User: An arginine on a helical face of my target is touched by both chains of an antibody Fv. The target is a SiaC family regulatory phosphoprotein domain-containing protein from Salinivirgaceae, possibly just one domain of it.

Target: MSIYIHEPTSDLPSITLDSRTGTFEIGGTSFPEDAHEFFKPVLEWIDEFMEDPLDELCLCFKLTYYNTSSSKIIHTIFEKFEELYDKGYAITIEWYHDAEDEDMYESGLAYKERIDIPFEIIEM

Starting Fv: VH: EVQLQESGPGLVQPSQSLSITCTVSGFSLTDKNVHWVRQSPGKGLEWLGVIWGDGDTRYNAAFISRLSISKDNSKSQVFFKMNSLQTNDTAIYFCVRGYGKQFRLDYWGQGTLVTVSA VL: DVLMTQTPLSLPVSLGDQASISCRSSQTLDTDIMPGTVEWYLQKPGQSPKLLIYKNSRLASGVPDRFSGSGSGTDFTLKISRVEAADLGVYYCFQDFQDPPTFGGGTKLEIK

Co-folded model of the target and the binder:
């Protein structure tokens, strides 16, 4: 039920969520005026997915920029999937950054130090 | 069933070293972290340090000059060593399992009393 | 070091009462990317501490839902909706967001 797609704009990220394949991908720029309202369908999709999850899934973050309100949503997403990880589901996080983007690299390291899910930081 | 059990000397003289062995069961030392916490009447609960599943360690800066933590994964044992004990190091010493990267100290040993007295 | 100040130091109750325990940190526990949280532990007489709540509000396994937690920044609270005899003992808050990790001084929940 179970595919959600958002096409990117200059201020809003691309999003692809597919419960059939366990795909969760967010990329581009996240600078919404109201992050809670923008991400509400994403959080609702995750809540529905978590009622009957696949055994394996990959969360892929290919962001080039995000604001503080988006950071809070990213944290909420990680907390939701940590509940599945604690139950034994095979979850991985892939956090991408451009080679020259030290800020995105450091953000990935900061999450990796506190998030229990296997967390790969990947240079693009 | 997860269990941790401390084995220590009980009585230590000032300036001597303390060694405590924590024997664990019900989990692998490669999968979980083991923390050390002590409890004393004067200072309450104090976090001392941790050894991670991969063998990395982190110590409370107040103790780092005299504290070392190591382990033997195959024997399910964690080793706590603290040098230069003084009377204010008298406390109950616990080994504690941590779940994940945030310090969720979910299973505690029974504790071992260490008294530092001349 | 971050000082975790608990109030009250002693909380006398009757069984069935509500109880509320406060924990305040001397500085924010928040980091640049996530809000800081505390954990709550109960130590019954003659026993080791036992985890009750982590991440402010999540109940540890086997902890009844009459326990709840909340808070942010510097102010954190544990609540018990109806105190039972098994709930008596000393409650400690704990933070691991600022180095070194530190415990509160404790709050003794006891019968009037």
């Amino acid at each position: 039920m179970s595919i959600y797609i958002h096409e990117p704009t200059s201020d809003l990220p691309s999003i692809t969520l597919d419960s059939r394949t366990g795909t969760f991908e967010i990329g581009g720029t996240s600078f919404p005026e109201d992050a809670h309202e923008f991400f509400k369908p994403v959080l609702e999709w995750i809540d529905e997915f978590m009622e009957d999850p696949l055994d394996e899934l990959c969360l892929c973050f290919k962001l080039t920029y995000y604001n503080t309100s988006s950071s809070k949503i990213i944290h909420t997403i990680f907390e939701k999937f940590e509940e599945l990880y604690d139950k034994g589901y095979a979850i991985t996080i892939e956090w991408y950054h451009d080679a020259e983007d030290e800020d995105m690299y450091e953000s990935g390291l900061a999450y990796k130090e506190r998030i229990d899910i296997p967390f790969e930081i990947i240079e693009m | 069933e997860v269990q941790l059990q401390e084995s220590g000397p009980g009585l230590v003289q000032p300036s001597q070293s303390l060694s405590i062995t924590c024997t664990v069961s019900g989990f692998s030392l490669t999968d979980k972290n083991v923390h050390w916490v002590r409890q004393s009447p004067g200072k309450g609960l104090e976090w001392l340090g941790v050894i991670w599943g991969d063998g990395d360690t982190r110590y409370n800066a107040a103790f780092i000059s005299r504290l070392s933590i190591s382990k033997d994964n195959s024997k399910s044992q964690v080793f706590f060593k603290m040098n230069s004990l003084q009377t204010n190091d008298t406390a109950i010493y616990f080994c504690v399992r941590g779940y994940g990267k945030q310090f969720r100290l979910d299973y505690w040993g029974q504790g071992t009393l260490v008294t530092v007295s001349a | 070091d971050v000082l975790m100040t608990q109030t009250p130091l002693s909380l006398p109750v009757s069984l069935g009462d509500q109880a509320s325990i406060s924990c305040r940190s001397s500085q924010t526990l928040d980091t640049d990317i996530m809000p800081g949280t505390v954990e709550w532990y109960l130590q019954k007489p003659g026993q080791s501490p036992k985890l009750l709540i982590y991440k402010n509000s999540r109940l540890a396994s086997g902890v009844p839902d009459r326990f709840s937690g909340s808070g942010s920044g510097t102010d954190f609270t544990l609540k018990i909706s109806r105190v039972e005899a098994a709930d008596l003992g000393v409650y400690y808050c704990f933070q691991d967001f600022q180095d070194p990790p530190t415990f509160g001084g404790g709050t003794k929940l006891e019968i009037k």

How does the Fv sit?

Expert: That arginine, R114, meets H:K101, H:Q102, L:D96 and L:F97. H: and L: mark the heavy and light chains, unprefixed residues are the target's, and numbering runs sequentially along each chain. CDR-L1 lies against S71, H75 and Y111, while CDR-L2 and CDR-H3 reach the acidic E82, E83 and D86. Every structure here, and every gain, loss or tie, is a computed estimate rather than a measurement. Each trial is compared with the parent, the best design so far.

User: What does H:K101→P/L:F97→P do?

Expert: H:K101 in CDR-H3 hydrogen-bonds to the K112 and I115 backbones, rests against E113 and R114, and bonds to D116 through its own backbone. L:F97 in CDR-L3 leans on R114. The variant scores far below the parent, with no reliable pose. Proline lacks both lysine's amine and a backbone NH, and may distort either loop.

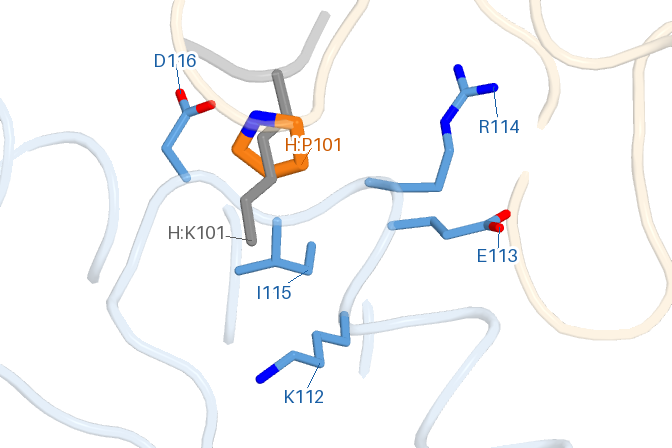
H:K101→P beside K112 to D116, with the old side chain gray, the new one orange and target residues blue. Here and below, any dashes link polar atoms that lie close in one sampled model; some don't hold up in repeat predictions, and the text doesn't count them.

User: And H:Y99→R/H:K101→Q/L:K55→Y?

Expert: Besides H:K101, this replaces H:Y99, which hydrogen-bonds to D86, and L:K55, which forms a salt bridge with E82. Predicted affinity decreases sharply, and the pose is uncertain. Losing two lysines near acidic residues may outweigh adding an arginine.

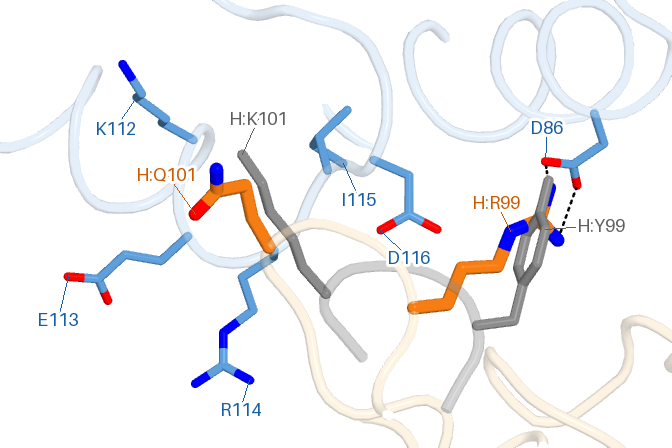
H:K101→Q and H:Y99→R with D86 and K112 to D116.

User: What about H:Y99→H/L:D96→F/L:F97→L?

Expert: H:Y99 bonds to D86, L:D96 holds R114 by a salt bridge and a backbone hydrogen bond, and L:F97 lies against that arginine. The trio is predicted to impair binding severely. No dependable pose emerges, but phenylalanine cannot replace aspartate's charge pairing, a plausible cost.

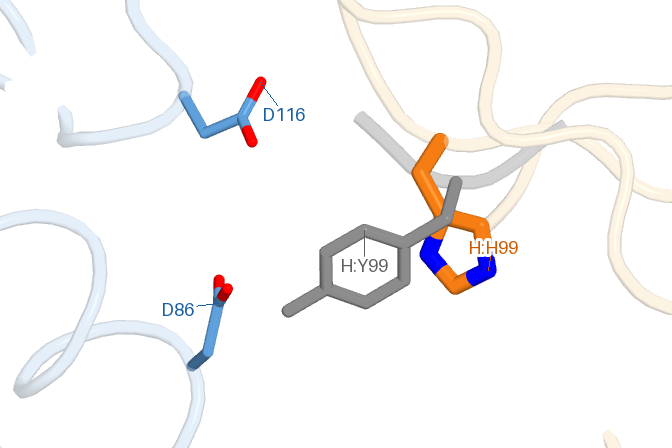
H:Y99→H overlaid on the parent's pose, near D86 and D116.

User: How does L:I33→T/L:F97→P fare?

Expert: L:I33 in CDR-L1 touches A110 and Y111, its backbone bonding to S71, and L:F97 covers R114. This scores far below the parent and leaves the placement unresolved. Both replacements shed nonpolar surface, which may loosen the fit.

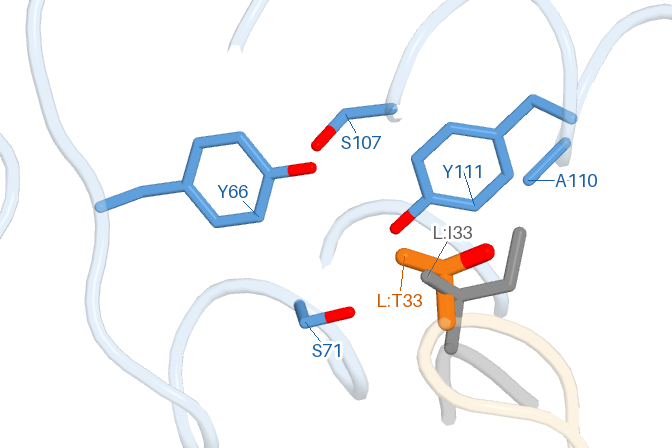
L:I33→T among Y66, S71, S107, A110 and Y111.

User: What comes of H:D56→T/L:M34→L/L:P35→F?

Expert: H:D56 in CDR-H2 has no lasting target contact. L:M34 nestles against H75, Y111 and R114, and L:P35 touches only H75. Predicted affinity increases greatly, and this becomes the parent.

H:T56 stays off the target, and L:L34 keeps methionine's partners. L:F35 spreads over H75, T76 and E79 and adds a backbone hydrogen bond to H75. E79 also gains a hydrogen bond from H:Q102 and contact with L:K55. The broad ring and the backbone freed from proline are likely contributors, though no replacement is tested alone.

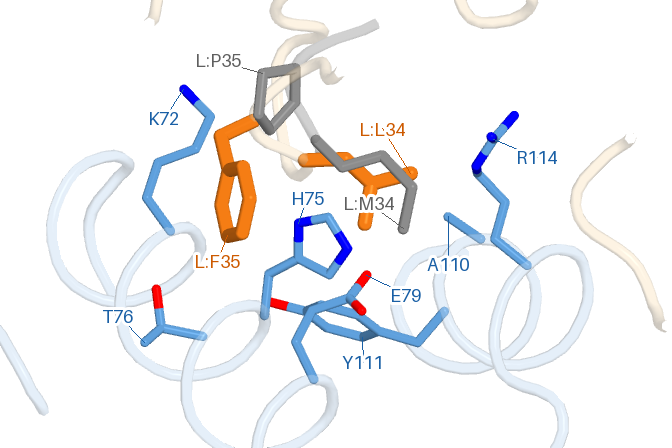
L:M34→L and L:P35→F with K72, H75, T76, E79, Y111 and R114.

User: Suppose we take L:F35→R/L:R58→V?

Expert: L:F35 covers H75, T76 and E79. L:R58 in CDR-L2 touches E83 and engages both the charge and the backbone of E79. The pair is predicted to impair binding greatly, with no trustworthy pose. Valine cannot pair with a carboxylate, and arginine may cover the helix less well than a ring.

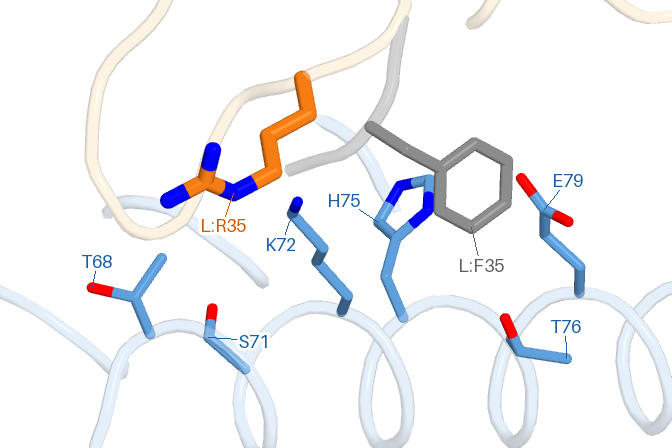
L:F35→R near S71, K72, H75, T76 and E79.

User: And H:Q102→E/L:R58→N?

Expert: Both old residues bond to E79. The result scores far below the parent, and its pose is unsettled. Adding a negative charge and removing a positive one probably suits this acidic patch poorly.

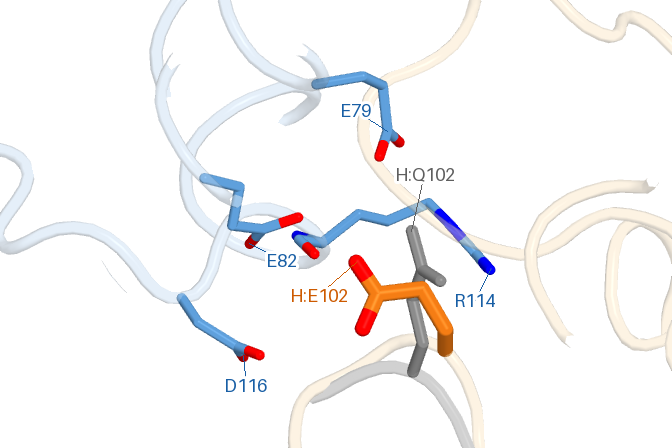
H:Q102→E overlaid on the parent's pose, near E79, E82, R114 and D116.

User: What happens with H:K101→E/L:L34→Q/L:F97→Q?

Expert: All three old side chains touch R114; H:K101 also bonds to the backbone around it, and L:L34 meets H75 and Y111. Predicted affinity decreases steeply, without a credible pose. Glutamate may be repelled by E113 and D116, while the glutamines make nonpolar contacts polar.

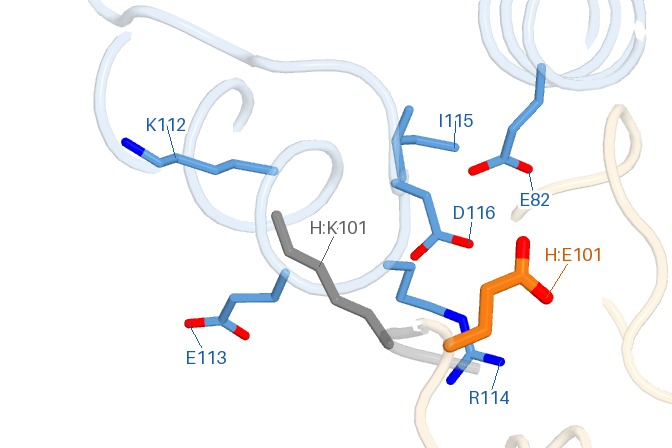
H:K101→E overlaid on the parent's pose, with E82 and K112 to D116.

User: What about L:D30→E/L:I33→L/L:F35→P?

Expert: L:D30 grazes K72, L:I33 bonds to S71 and touches S107 and Y111, and L:F35 spans H75 to E79. This scores far below the parent.

L:E30 finds no stable partner, L:L33 loses the S71 bond and reaches Y66, and L:P35 retains only its contact with H75. L:L34 leaves H75, and H:Q102 and L:K55 lose contacts with E79. New salt bridges from H:R104 and L:K55 to D116 apparently cannot offset a shifted CDR-L1.

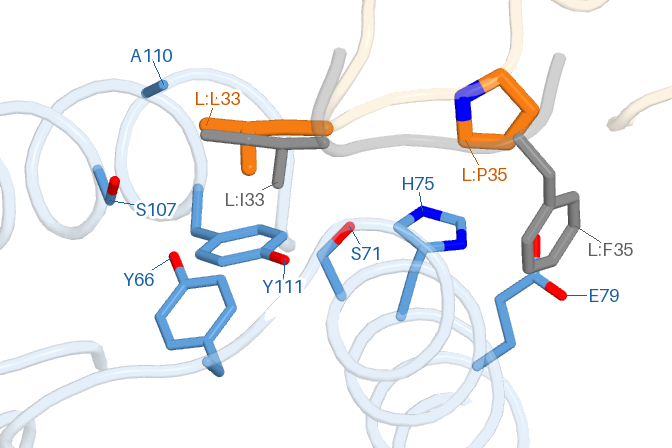
L:I33→L and L:F35→P with Y66, S71, H75, E79 and Y111.

User: And L:I33→L/L:L34→M/L:F35→P?

Expert: These three CDR-L1 residues together cover S71, H75, T76, E79, S107, Y111 and R114. Predicted affinity again decreases greatly. L:M34 keeps leucine's partners, but the backbone bonds to S71 and H75 vanish, as do the same E79 contacts. That points toward the replacements shared with the previous trial, at L:33 and L:35, without separating them.

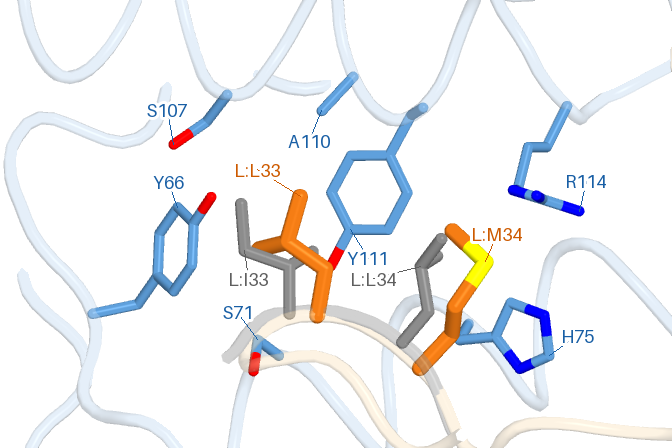
L:I33→L and L:L34→M with S71, H75, A110, Y111 and R114.

User: How about L:D30→E/L:T31→N?

Expert: L:D30 only brushes K72, and the L:T31 backbone hydrogen-bonds to it. The pair is predicted to improve binding and is carried forward.

L:E30 forms a salt bridge with K72, and L:N31 keeps the backbone bond. H:Q102 gains a bond to R114, L:L34 reaches A110, and L:F35 trades E79 for K72, while L:D96 loses its backbone bond to R114. Glutamate's extra reach may help, but it makes no bridge alongside L:I33→L/L:F35→P, so the surrounding loop seems to matter.

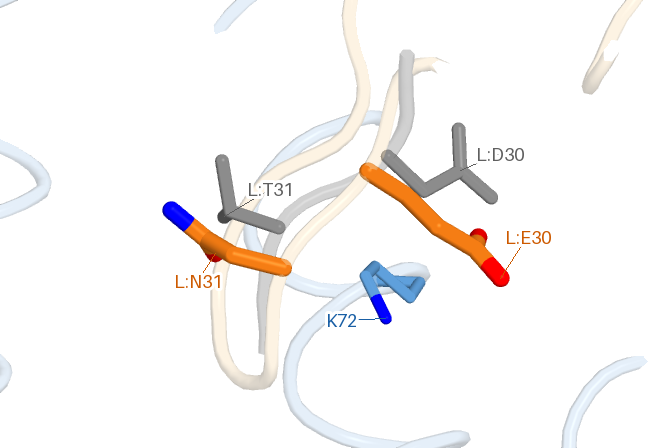
L:D30→E and L:T31→N beside K72.

User: What does L:Y54→F/L:P101→A do?

Expert: Neither the framework residue L:Y54 nor L:P101 in CDR-L3 keeps contact with the target. The variant scores above the parent and takes its place. The new residues also stay clear, but L:R58 swaps its E79 backbone bond for a salt bridge with D86, and L:D96 regains its backbone bond to R114. Any effect is presumably indirect, as local contacts do not explain it.

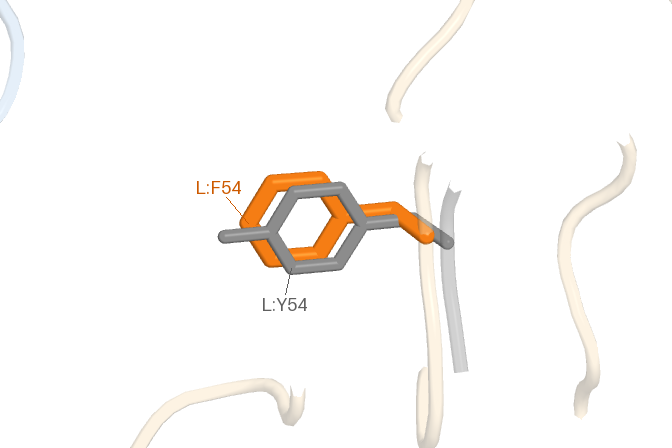
L:Y54→F, with no target residue near enough to draw.

User: And H:G100→N/L:I33→Y/L:L34→A?

Expert: H:G100 skims D116, while L:I33 and L:L34 both lie against A110 and Y111. A large decrease in predicted affinity follows, with no well-defined pose. Tyrosine may crowd this surface, alanine may leave a gap, and losing glycine may strain CDR-H3.

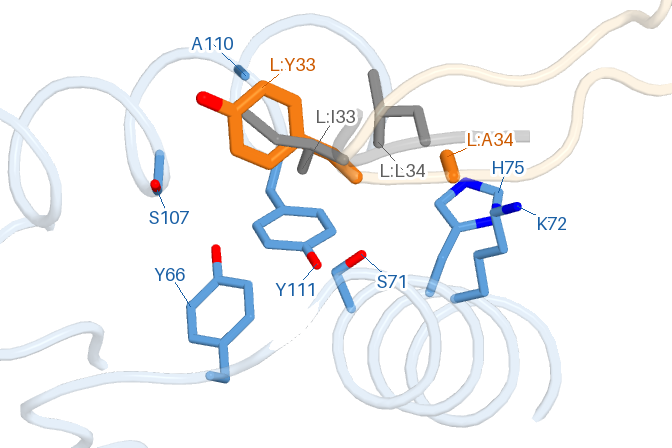
L:I33→Y and L:L34→A with S71, H75, S107, A110 and Y111.

User: What about H:R104→E/L:D32→E?

Expert: H:R104 forms a salt bridge with D86, and the L:D32 backbone bonds to S71. Predicted affinity is essentially unchanged, so the parent stays. L:E32 keeps the S71 bond, which needs no particular side chain. H:E104 and H:Y99 both lose D86, and L:D96 loses its backbone bond to R114, suggesting these links are dispensable here.

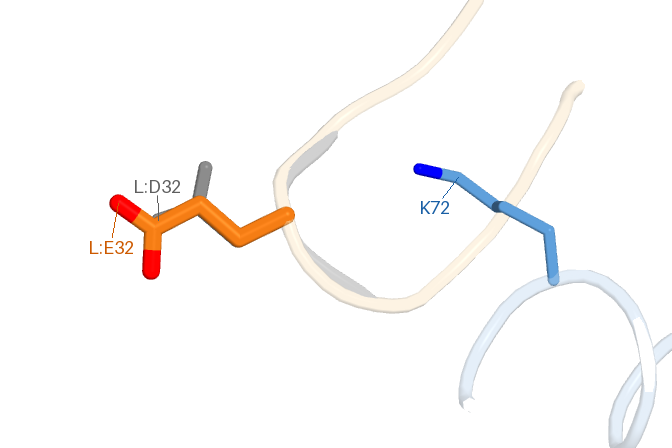
L:D32→E near K72.

User: How does H:Y99→K/H:K101→S/L:L34→F fare?

Expert: H:Y99 bonds to D86, H:K101 to the K112 and I115 backbones, and L:L34 sits among H75, A110, Y111 and R114. The combination is predicted to impair binding heavily, and no convincing pose results. Serine is probably too short for lysine's role, and phenylalanine may be too bulky at L:34.

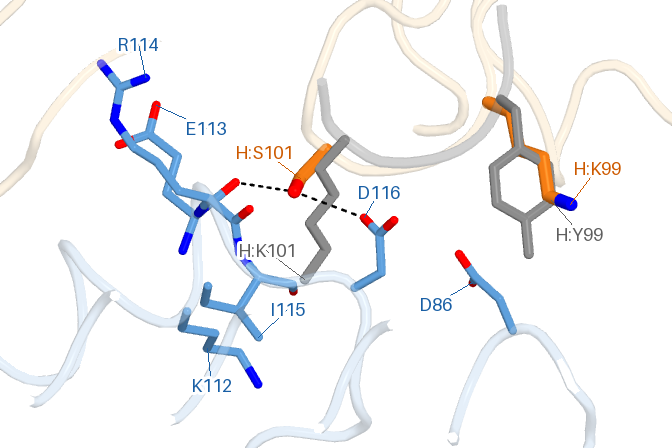
H:K101→S and H:Y99→K with D86 and K112 to D116.

User: And H:K101→Q/L:I33→Y?

Expert: H:K101 grips the backbone flanking R114, and L:I33 bonds to S71 while touching S107, A110 and Y111. This scores far below the parent.

H:Q101 keeps E113, R114 and D116 but loses the K112 and I115 bonds. L:Y33 loses S71 and Y111, H:Q102 loses its R114 bond, and L:F97 leaves R114. Lysine's long, charged arm and isoleucine's compact shape both appear hard to substitute.

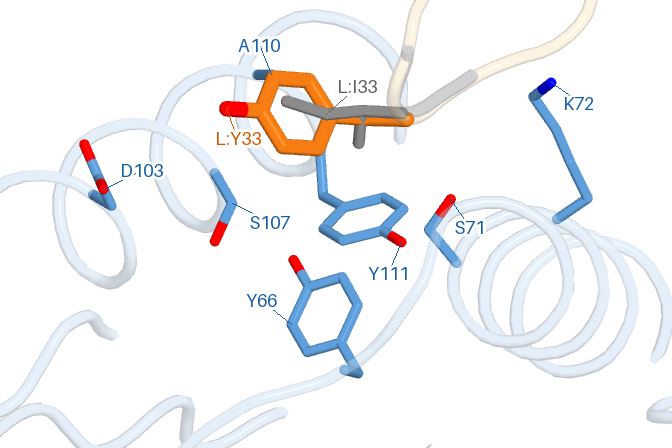
L:I33→Y among Y66, S71, S107, A110 and Y111.

User: What comes of L:E30→W/L:D96→E?

Expert: L:E30 pairs with K72, and L:D96 holds R114 through side chain and backbone. Predicted affinity decreases greatly. L:W30 rests on T68 instead, and L:E96 keeps only the salt bridge. The backbone bonds from L:N31 to K72 and L:D32 to S71 disappear, along with the bond from H:Q102 to E79, suggesting that CDR-L1 is displaced.

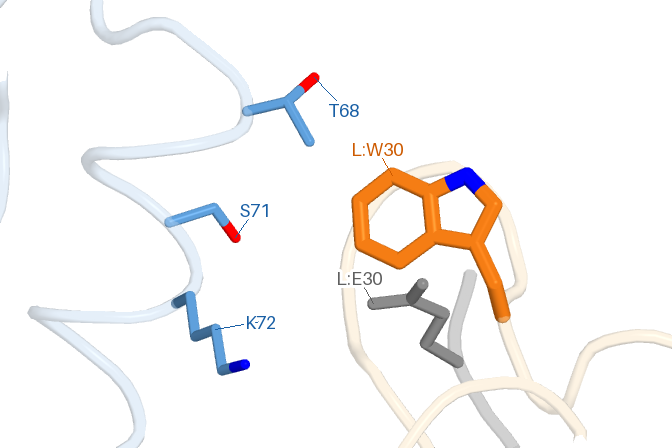
L:E30→W with T68, S71 and K72.

User: Which design is best overall, and what does this target want?

Expert: The best carries H:D56→T/L:D30→E/L:T31→N/L:M34→L/L:P35→F/L:Y54→F/L:P101→A. It scores far above the start, with a confidently predicted interface.

Final Fv: VH: EVQLQESGPGLVQPSQSLSITCTVSGFSLTDKNVHWVRQSPGKGLEWLGVIWGDGTTRYNAAFISRLSISKDNSKSQVFFKMNSLQTNDTAIYFCVRGYGKQFRLDYWGQGTLVTVSA VL: DVLMTQTPLSLPVSLGDQASISCRSSQTLENDILFGTVEWYLQKPGQSPKLLIFKNSRLASGVPDRFSGSGSGTDFTLKISRVEAADLGVYYCFQDFQDPATFGGGTKLEIK

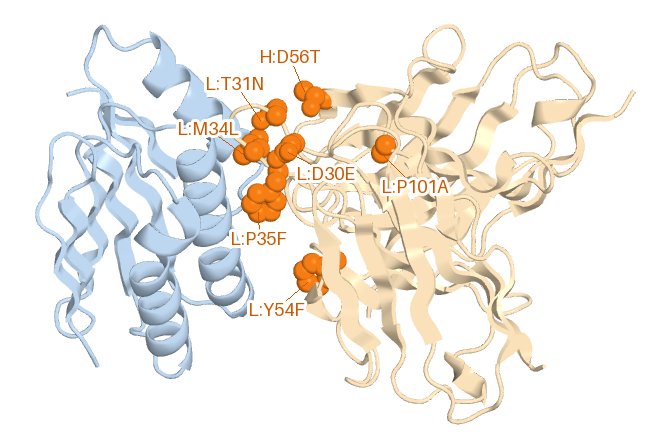
The final complex, with the target pale blue, the binder pale orange and side chains differing from the start as orange spheres.

Since replacements come in groups, single-position preferences are inferences. The predictions favor a CDR-L1 whose backbone bonds to S71, K72 and H75, with glutamate at L:30 for K72, isoleucine at L:33 and leucine at L:34 against A110 and Y111, and phenylalanine at L:35 over H75 and T76. Around R114 they favor aspartate at L:96, an aromatic ring at L:97, and lysine at H:101 to reach the neighboring backbone. The acidic E79, E82 and E83 suit positive charges at L:55 and L:58 and a neutral amide at H:102, whereas the heavy chain's links to D86 look less important.

They disfavor combinations that put proline at L:35, L:97 or H:101, acids at H:101 or H:102, bulky rings at L:30, L:33 or L:34, or polar residues in place of the nonpolar ones at L:33 to L:35.